# A nanobody against the RNA polymerase subunit Rpo11

The target was DNA-directed RNA polymerase subunit Rpo11 from a Thermoprotei archaeon.

Target sequence: MVFEEVEVKVLERTPRTLELEIKGEGHTLCNLLVDFLNRHPDVEYASYTIEHPLIGVPRLFIKTKTQDPLKILFETLDELEEILSKLQEKAEEELAETA

Starting nanobody, numbered sequentially rather than by an antibody scheme: QVQLQESGGGLVQAGGSLRLSCAASGNTDGILRTGWYRQAPGKEREFVAGIYRRGNIDYADSVKGRFTISRDNAKNTVYLQMNSLKPEDTAVYYCAVLYLDLDLDPLPDYYWGQGTQVTVSS

Predicted complex (target, then binder):
């Protein structure tokens, strides 16, 4: 399986805001990421937009209360990876029990 | 489901130290992140310090260099060592975890303790 490369461009960064373009990502991952970010107690607001649903590039925006939004983004991505790993472990356990 | 119990709060003079504990019980395997937050009267709850499952640590700027977060996995307990306390550190301190239980919910959510009062007198 060949994966398309994900390219990231920083559009704006301040101590409490971050705006990125994320080329190569679709709605599903961006929606999940925004949902995790908005659950974070230090995230004031996170969103993504795509100018054109078929050809547009997602733009991710994060505003935080106190922490560096880039750091929060990286930690949220690490948590997403861990959640997927736990899902894989659970599926493997269920298959072993039914086999 | 996970339960959190904070302890270690109290009254201390400026310059003093306190150590807060957040003991987790129940199904603790689902804990992805543990953090300390505080809320002073009339203010919004604010982040103090956090420790992630992989061991990464972050601090609010106002406490960096004075507070230390640590974790004892064997006891399922996260600590906040607070040194050089100032009157502006007076608040209710809350422990919170980002918690995932795939048997109950496909998405993680935050669970909060009841809080412990820290009062720093001048």
């Amino acid at each position: 399986m060949v994966f398309e490369e994900v390219e990231v461009k920083v559009l704006e960064r301040t101590p409490r805001t971050l705006e990125l373009e994320i080329k190569g990502e679709g709605h599903t991952l961006c929606n999940l990421l925004v949902d995790f970010l908005n659950r974070h107690p230090d995230v004031e607001y996170a969103s993504y937009t795509i100018e054109h649903p078929l050809i547009g590039v997602p733009r991710l925006f994060i505003k935080t209360k106190t922490q560096d939004p880039l750091k929060i983004l990286f930690e949220t991505l690490d948590e997403l990876e861990e959640i997927l790993s736990k899902l894989q472990e659970k599926a493997e356990e269920e298959l072993a029990e039914t086999a | 489901q996970v339960q959190l119990q904070e302890s270690g709060g109290g009254l201390v003079q400026a310059g003093g130290s306190l150590r807060l504990s957040c003991a987790a019980s129940g199904n603790t395997d689902g804990i992805l992140r543990t953090g300390w937050y505080r809320q002073a009267p009339g203010k919004e709850r604010e982040f103090v310090a956090g420790i992630y499952r992989r061991g990464n640590i972050d601090y609010a700027d106002s406490v960096k260099g004075r507070f230390t977060i640590s974790r004892d996995n064997a006891k399922n307990t996260v600590y906040l060592q607070m040194n050089s306390l100032k009157p502006e550190d007076t608040a209710v301190y809350y422990c919170a975890v980002l918690y995932l239980d795939l048997d109950l919910d496909p998405l993680p959510d935050y669970y909060w303790g009841q809080g412990t009062q820290v009062t720093v007198s001048s």

All structures and binding effects described here were computed, and none were measured.

## Candidate 1: R33K

R33K, in CDR1, moved predicted binding upward. The starting nanobody could not be placed reliably on the target, whereas this candidate docked with K33 in a salt bridge to target E79. The edit preserved the positive charge, so lysine's smaller head group may have fitted better. K33 was carried forward.

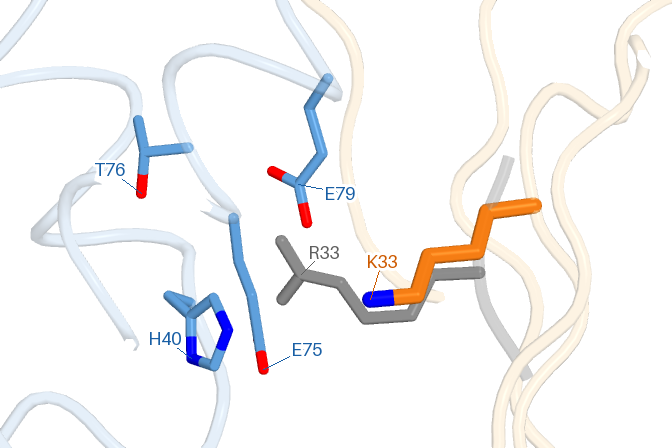
R33K near target H40, E75, T76 and E79, with the old side chain gray, the new one orange and target residues blue. These views use one predicted model apiece and draw its polar contacts as dashes; the text follows the consensus of the predictions, so the two can differ.

## Candidate 2: Y52G + P108R

With Y52G + P108R, the nanobody was a looser predicted binder than the best design so far. No dependable pose remained. In CDR2, Y52 had hydrogen-bonded to the backbone of target E75 and rested against D78, E79 and E82. In CDR3, P108 had touched target F36 and I83. Removing the aromatic ring or bringing charge to a nonpolar patch could each have been costly.

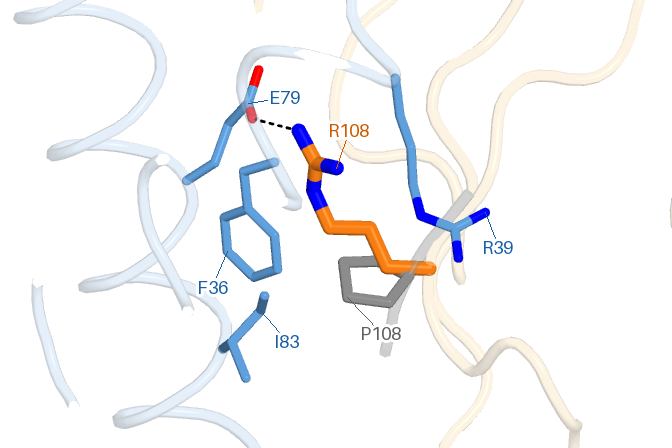
P108R with target F36, R39, E79 and I83.

## Candidate 3: L98E

L98E brought a large predicted loss of affinity. L98, in CDR3, had lain against target E79, and its replacement left no credible docking arrangement. Glutamate probably put a negative charge beside the very carboxylate that paired with binder K33.

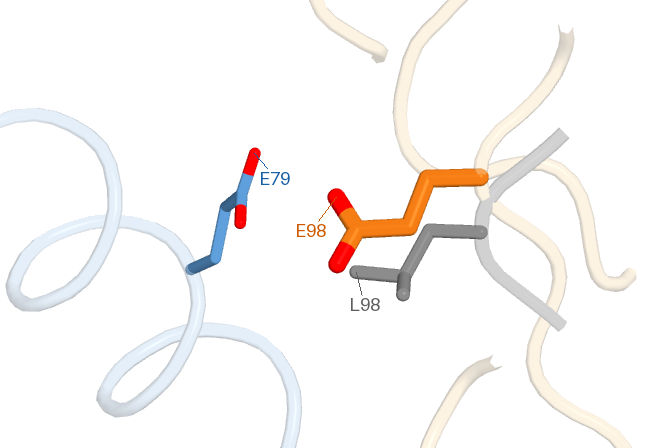
L98E beside target E79.

## Candidate 4: R54K + D109R

After R54K + D109R, the nanobody was expected to bind more loosely. In CDR2, R54 had formed salt bridges with target E81 and E82; lysine stayed against E82 without that ion pairing. In CDR3, the attraction between D109 and target R39 became an encounter of like charges. Either change could explain the decline.

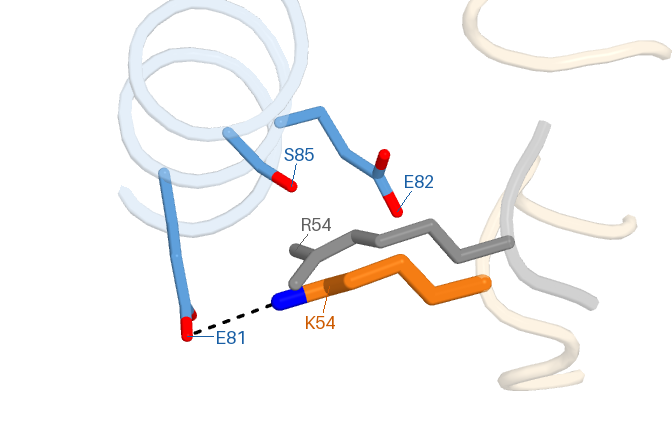
R54K with target E81, E82 and S85.

## Candidate 5: L32D

L32D loosened the modelled hold on the target. The binder's L32, in CDR1, had nestled against target I83 and K86, and with aspartate the pose became uncertain. Although a lysine lay nearby, a short, charged side chain was apparently a poor substitute for nonpolar contact.

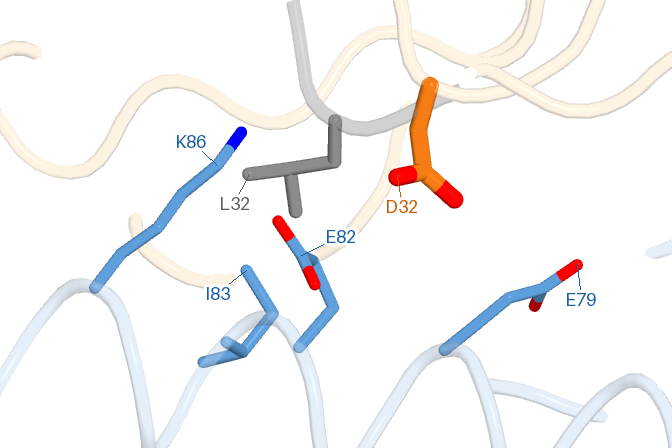
Binder edit L32D with target E79, E82, I83 and K86.

## Candidate 6: L100I + L104K + L107M

Against the best design so far, L100I + L104K + L107M won on predicted binding. Within CDR3, I100 kept the contact with target I83, and position 104 made no lasting contact as either residue. L107 had reached only target R39, whereas flexible M107 also spread over target L32, D35 and F36. That broader coverage was a plausible cause, though no edit was tested alone. All three were retained.

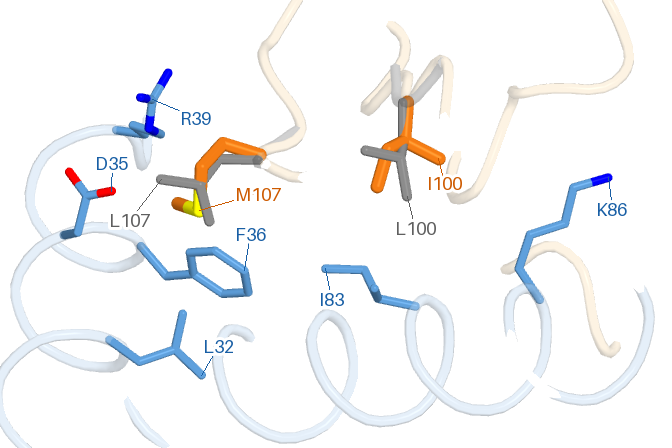
L107M and L100I with target L32, D35, F36, R39, I83 and K86.

## Candidate 7: R53V + D58T

Predicted binding moved downward with R53V + D58T, both in CDR2. R53 had made salt bridges to target E82 and E89 and hydrogen bonds to S85 and the E82 backbone; valine merely touched E82. T58 lay against target K71 without aspartate's salt bridge, and binder D29 lost its pairing with target K86. The new packing apparently did not repay the lost polar interactions.

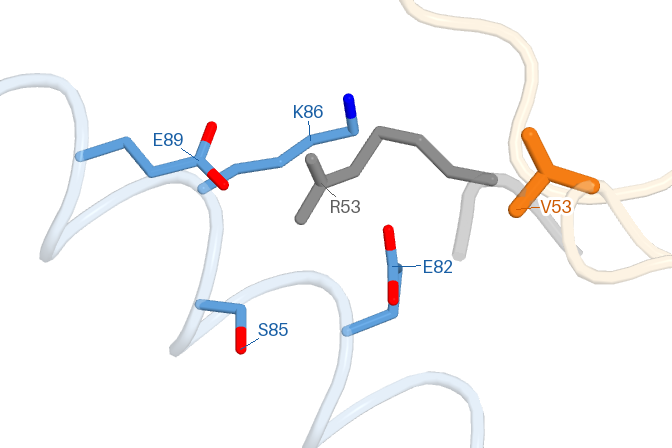
R53V with target E82, S85, K86 and E89.

## Candidate 8: R54H + D103Q + M107F

The combination R54H + D103Q + M107F gave a weaker binder in the prediction. H54 hydrogen-bonded to target E82 but lacked arginine's ion pairs. In CDR3, neutral Q103 gave up the salt bridge to target K90, while F107 covered much of methionine's patch but missed target D35. Each site lost something, so no single cause stood out.

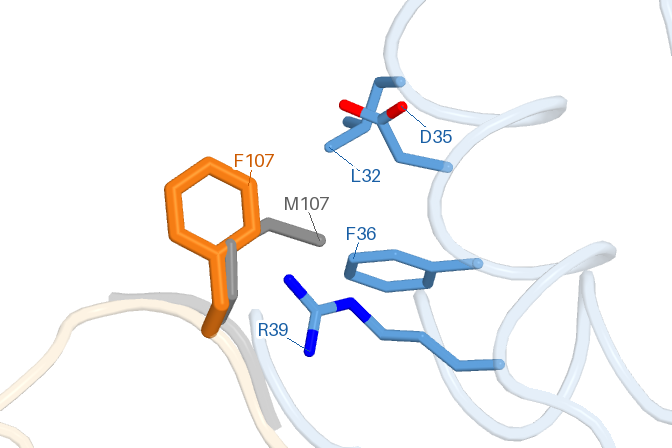
M107F with target L32, D35, F36 and R39.

## Candidate 9: D29K + Y52G + Y110F

D29K + Y52G + Y110F registered as a predicted affinity loss. In CDR1, K29 kept a backbone hydrogen bond to target K86 but not the salt bridge. G52 no longer engaged the target. In CDR3, F110 still rested on target R39 and P41 and added H40, but lacked the hydroxyl that had bonded to E79. These losses may have acted together.

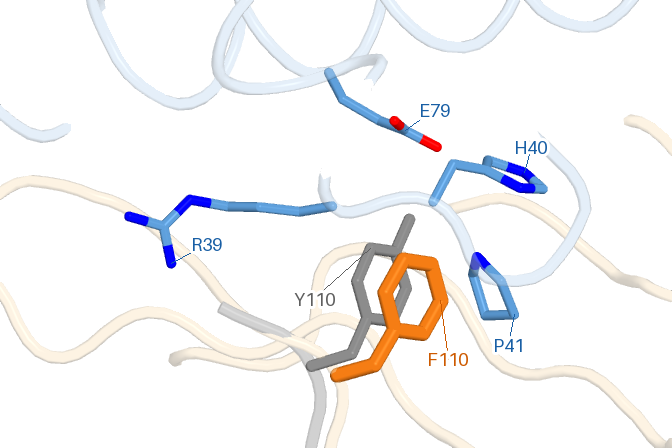
Y110F with target R39, H40, P41 and E79.

## Candidate 10: Y52G + R54P + Y110R

After Y52G + R54P + Y110R, binding was predicted to be far looser. The nanobody had no convincing placement. Glycine and proline removed the side chains that had met the target's acidic helix from E75 to E82, and may also have reshaped CDR2. Arginine put a positive charge where Y110 had leaned on target R39.

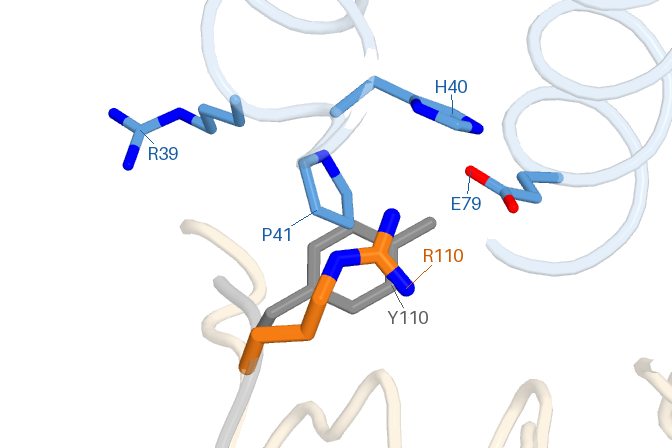
Y110R with target R39, H40, P41 and E79.

## Candidate 11: Y52E + Y110H

Y52E + Y110H slackened the computed grip on the target. E52 brought a negative charge close to target D78 and E82, which probably repelled it. H110 stayed against target P41 and hydrogen-bonded to the R39 backbone, but lost tyrosine's bond to E79.

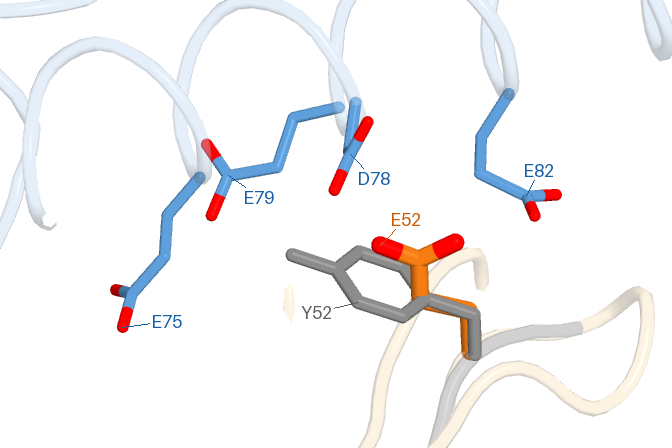
Y52E with target E75, D78, E79 and E82.

## Candidate 12: D58T

D58T roughly tied with the best design so far on predicted binding. Aspartate had paired with target K71 while sitting near the like charge of E75. Threonine did neither, so lost attraction and relieved repulsion may have cancelled. The edit was not adopted, and the tie pointed to R53V as the likelier liability in candidate 7.

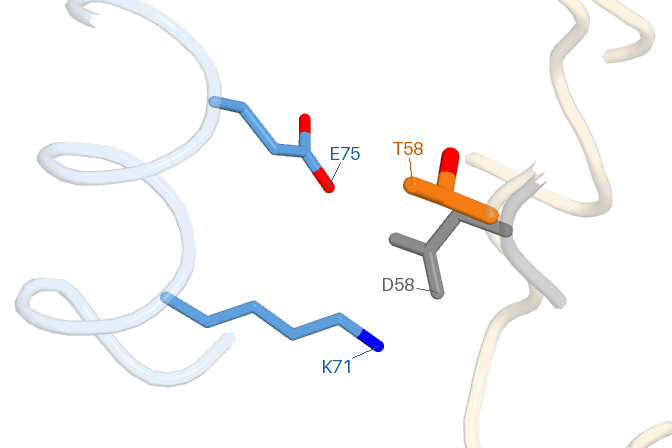
D58T with target K71 and E75.

## Candidate 13: R53Y + R54L

R53Y + R54L sent predicted binding sharply downward. The adjacent arginines had engaged target E81, E82 and E89, and without them no reliable complex emerged. Removing both positive charges probably left this acidic surface without suitable partners, although poor fit of the replacements could also have contributed.

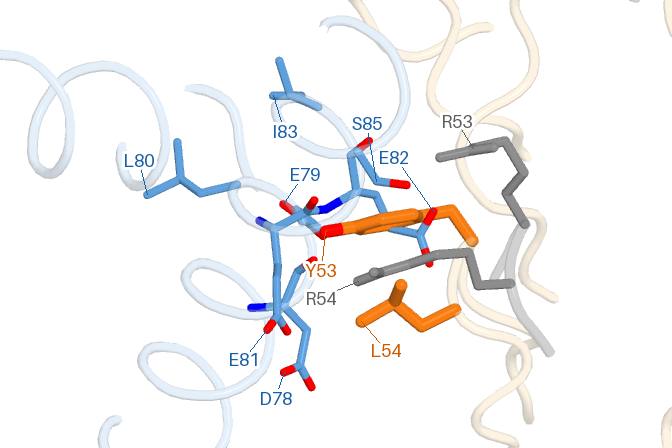
R53Y + R54L laid onto the earlier design's pose, with target residues D78 through I83 and S85.

## Candidate 14: K33R + I100L

Restoring two starting residues through K33R + I100L produced a looser predicted binder. The local contacts did not explain this: R33 kept the salt bridges to target E75 and E79 and added a hydrogen bond to H40, while L100 touched target K86 as well as I83. Binder Y52, however, lost its interactions with the E75 backbone and E82, suggesting a shift in seating.

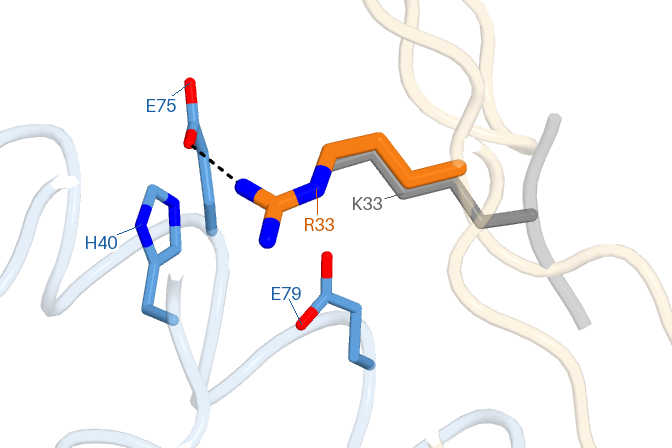
K33R with target H40, E75 and E79.

## Candidate 15: R54K + L102M

R54K + L102M lowered the expected affinity. K54 kept the salt bridge to target E81 but not to E82. In CDR3, L102 had lain across target K86, L87 and K90, whereas methionine reached only L87. Binder I100 also left target I83. These chemically conservative edits seemed to thin the contact along the helix.

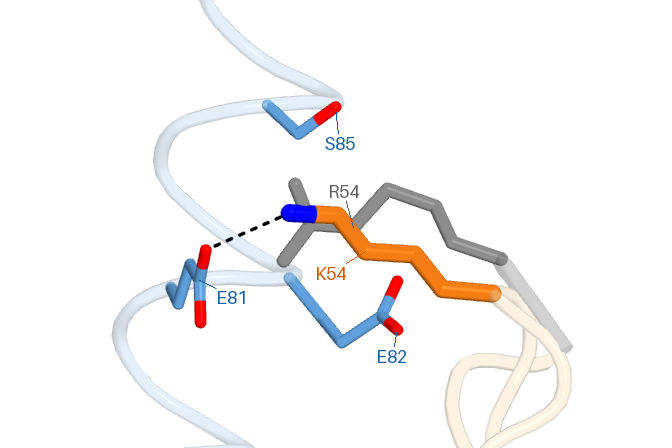
R54K with target E81, E82 and S85.

## Candidate 16: D29R + R53V

After D29R + R53V, the nanobody was predicted to bind more tightly. R29 made no persistent contact, giving up the interactions with target K86. V53 exchanged arginine's polar network for packing against target D78, E79 and E82, and binder L32 moved against K86.

Valine had accompanied a loss in candidate 7, so its value appeared to depend on context. Releasing the D29 tether may have let the loops settle differently, but D29R was never tried alone. Both edits were kept.

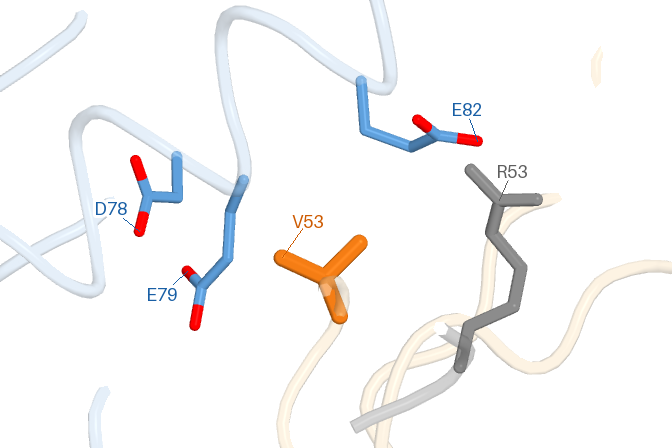
R53V with target D78, E79 and E82, with the old binder laid onto the new pose.

## Candidate 17: Y52S + D58T

Y52S + D58T tightened the predicted hold. In the new seating, Y52 had touched only target E75, a contact that little serine could also supply. T58 replaced the salt bridge to target K71 with a hydrogen bond and packing, while binder K33 traded its pairing with E75 for a hydrogen bond to H40.

The tyrosine ring may have become dispensable, but D58T had been tested alone only in an earlier design, so credit could not be divided. Both edits were carried forward.

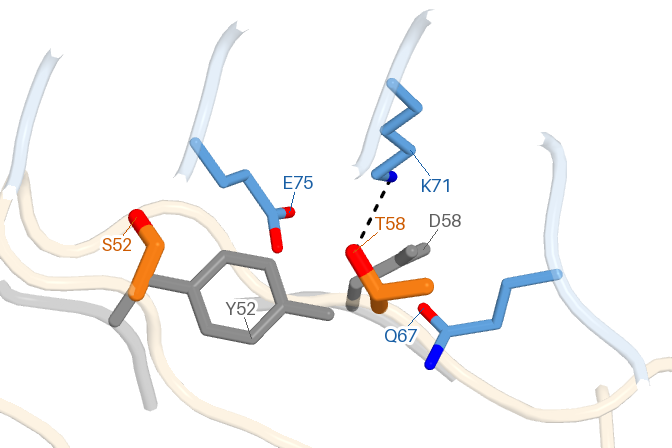
D58T and Y52S with target Q67, K71 and E75.

## Candidate 18: K33D + S52L + L102F

Against the best design so far, K33D + S52L + L102F lost on predicted binding. D33 faced target E79 with a like charge and lost the hydrogen bond to H40. L52 still touched target E75, while F102 lay against target I83, K86 and L87 but left K90. The charge reversal was the most evident suspect, though it was not isolated.

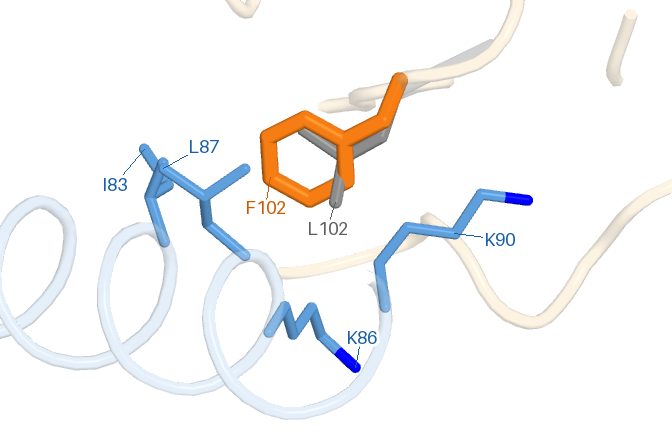
L102F with target I83, K86, L87 and K90.

## Candidate 19: P108H

P108H left predicted binding about where it had been. Histidine kept proline's contact with target F36, lost I83, and gained R39 and a hydrogen bond to D35. Neighboring binder M107 withdrew from target L32 and F36, perhaps offsetting those gains. Proline was retained.

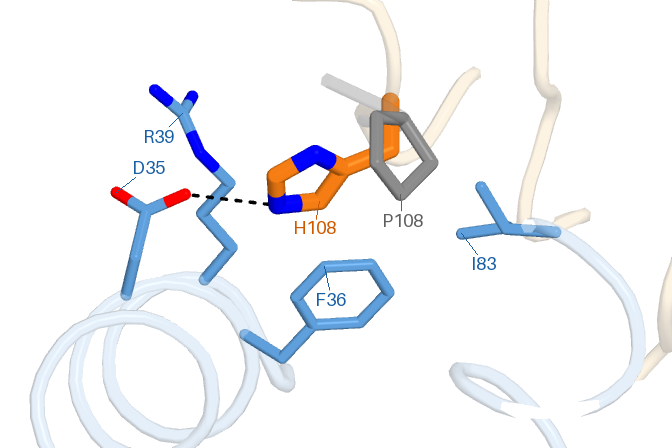
P108H with target D35, F36, R39 and I83.

## The resulting design

Candidate 17 was the best overall, differing from the start by D29R + R33K + Y52S + R53V + D58T + L100I + L104K + L107M. Its predicted binding was far better than that of the starting nanobody, although the modelled interface was only moderately certain.

Final sequence: QVQLQESGGGLVQAGGSLRLSCAASGNTRGILKTGWYRQAPGKEREFVAGISVRGNITYADSVKGRFTISRDNAKNTVYLQMNSLKPEDTAVYYCAVLYIDLDKDPMPDYYWGQGTQVTVSS

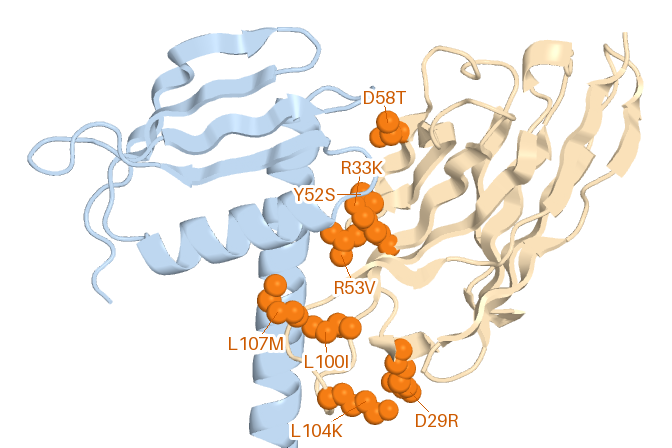
The final complex, with the target pale blue, the binder pale orange and side chains that differ from the start as orange spheres.

## What the target asked of a binder

The predictions favored positive charge facing the target's acidic helix, with binder K33 at E79 and R54 at D78 and E81. Every candidate that replaced R54 fared worse, though always with other edits present. The target's basic residues called for the opposite charge, supplied by binder D103 at K90 and D109 at R39.

Nonpolar side chains carried much of the rest. Binder L32, I100 and L102 covered target I83, K86 and K90; L98 lay against E79; and M107 and P108 covered the patch around F36. Binder Y110 rested on target R39, H40 and P41, with framework Y37 and W112 also meeting P41. In the final seating, CDR2 suited small, neutral residues: S52 at target E75, V53 against D78, E79 and E82, and T58 at K71.

The clearest things to avoid were acidic residues at binder positions 32 and 98, each unfavorable on its own. Combined edits also argued against acid at 33 or 52, glycine at 52, positive charge facing target R39, and removing the charges at 53 and 54 together. The predictions favored judging each salt bridge in context, since some could be surrendered when the surrounding loops found new packing.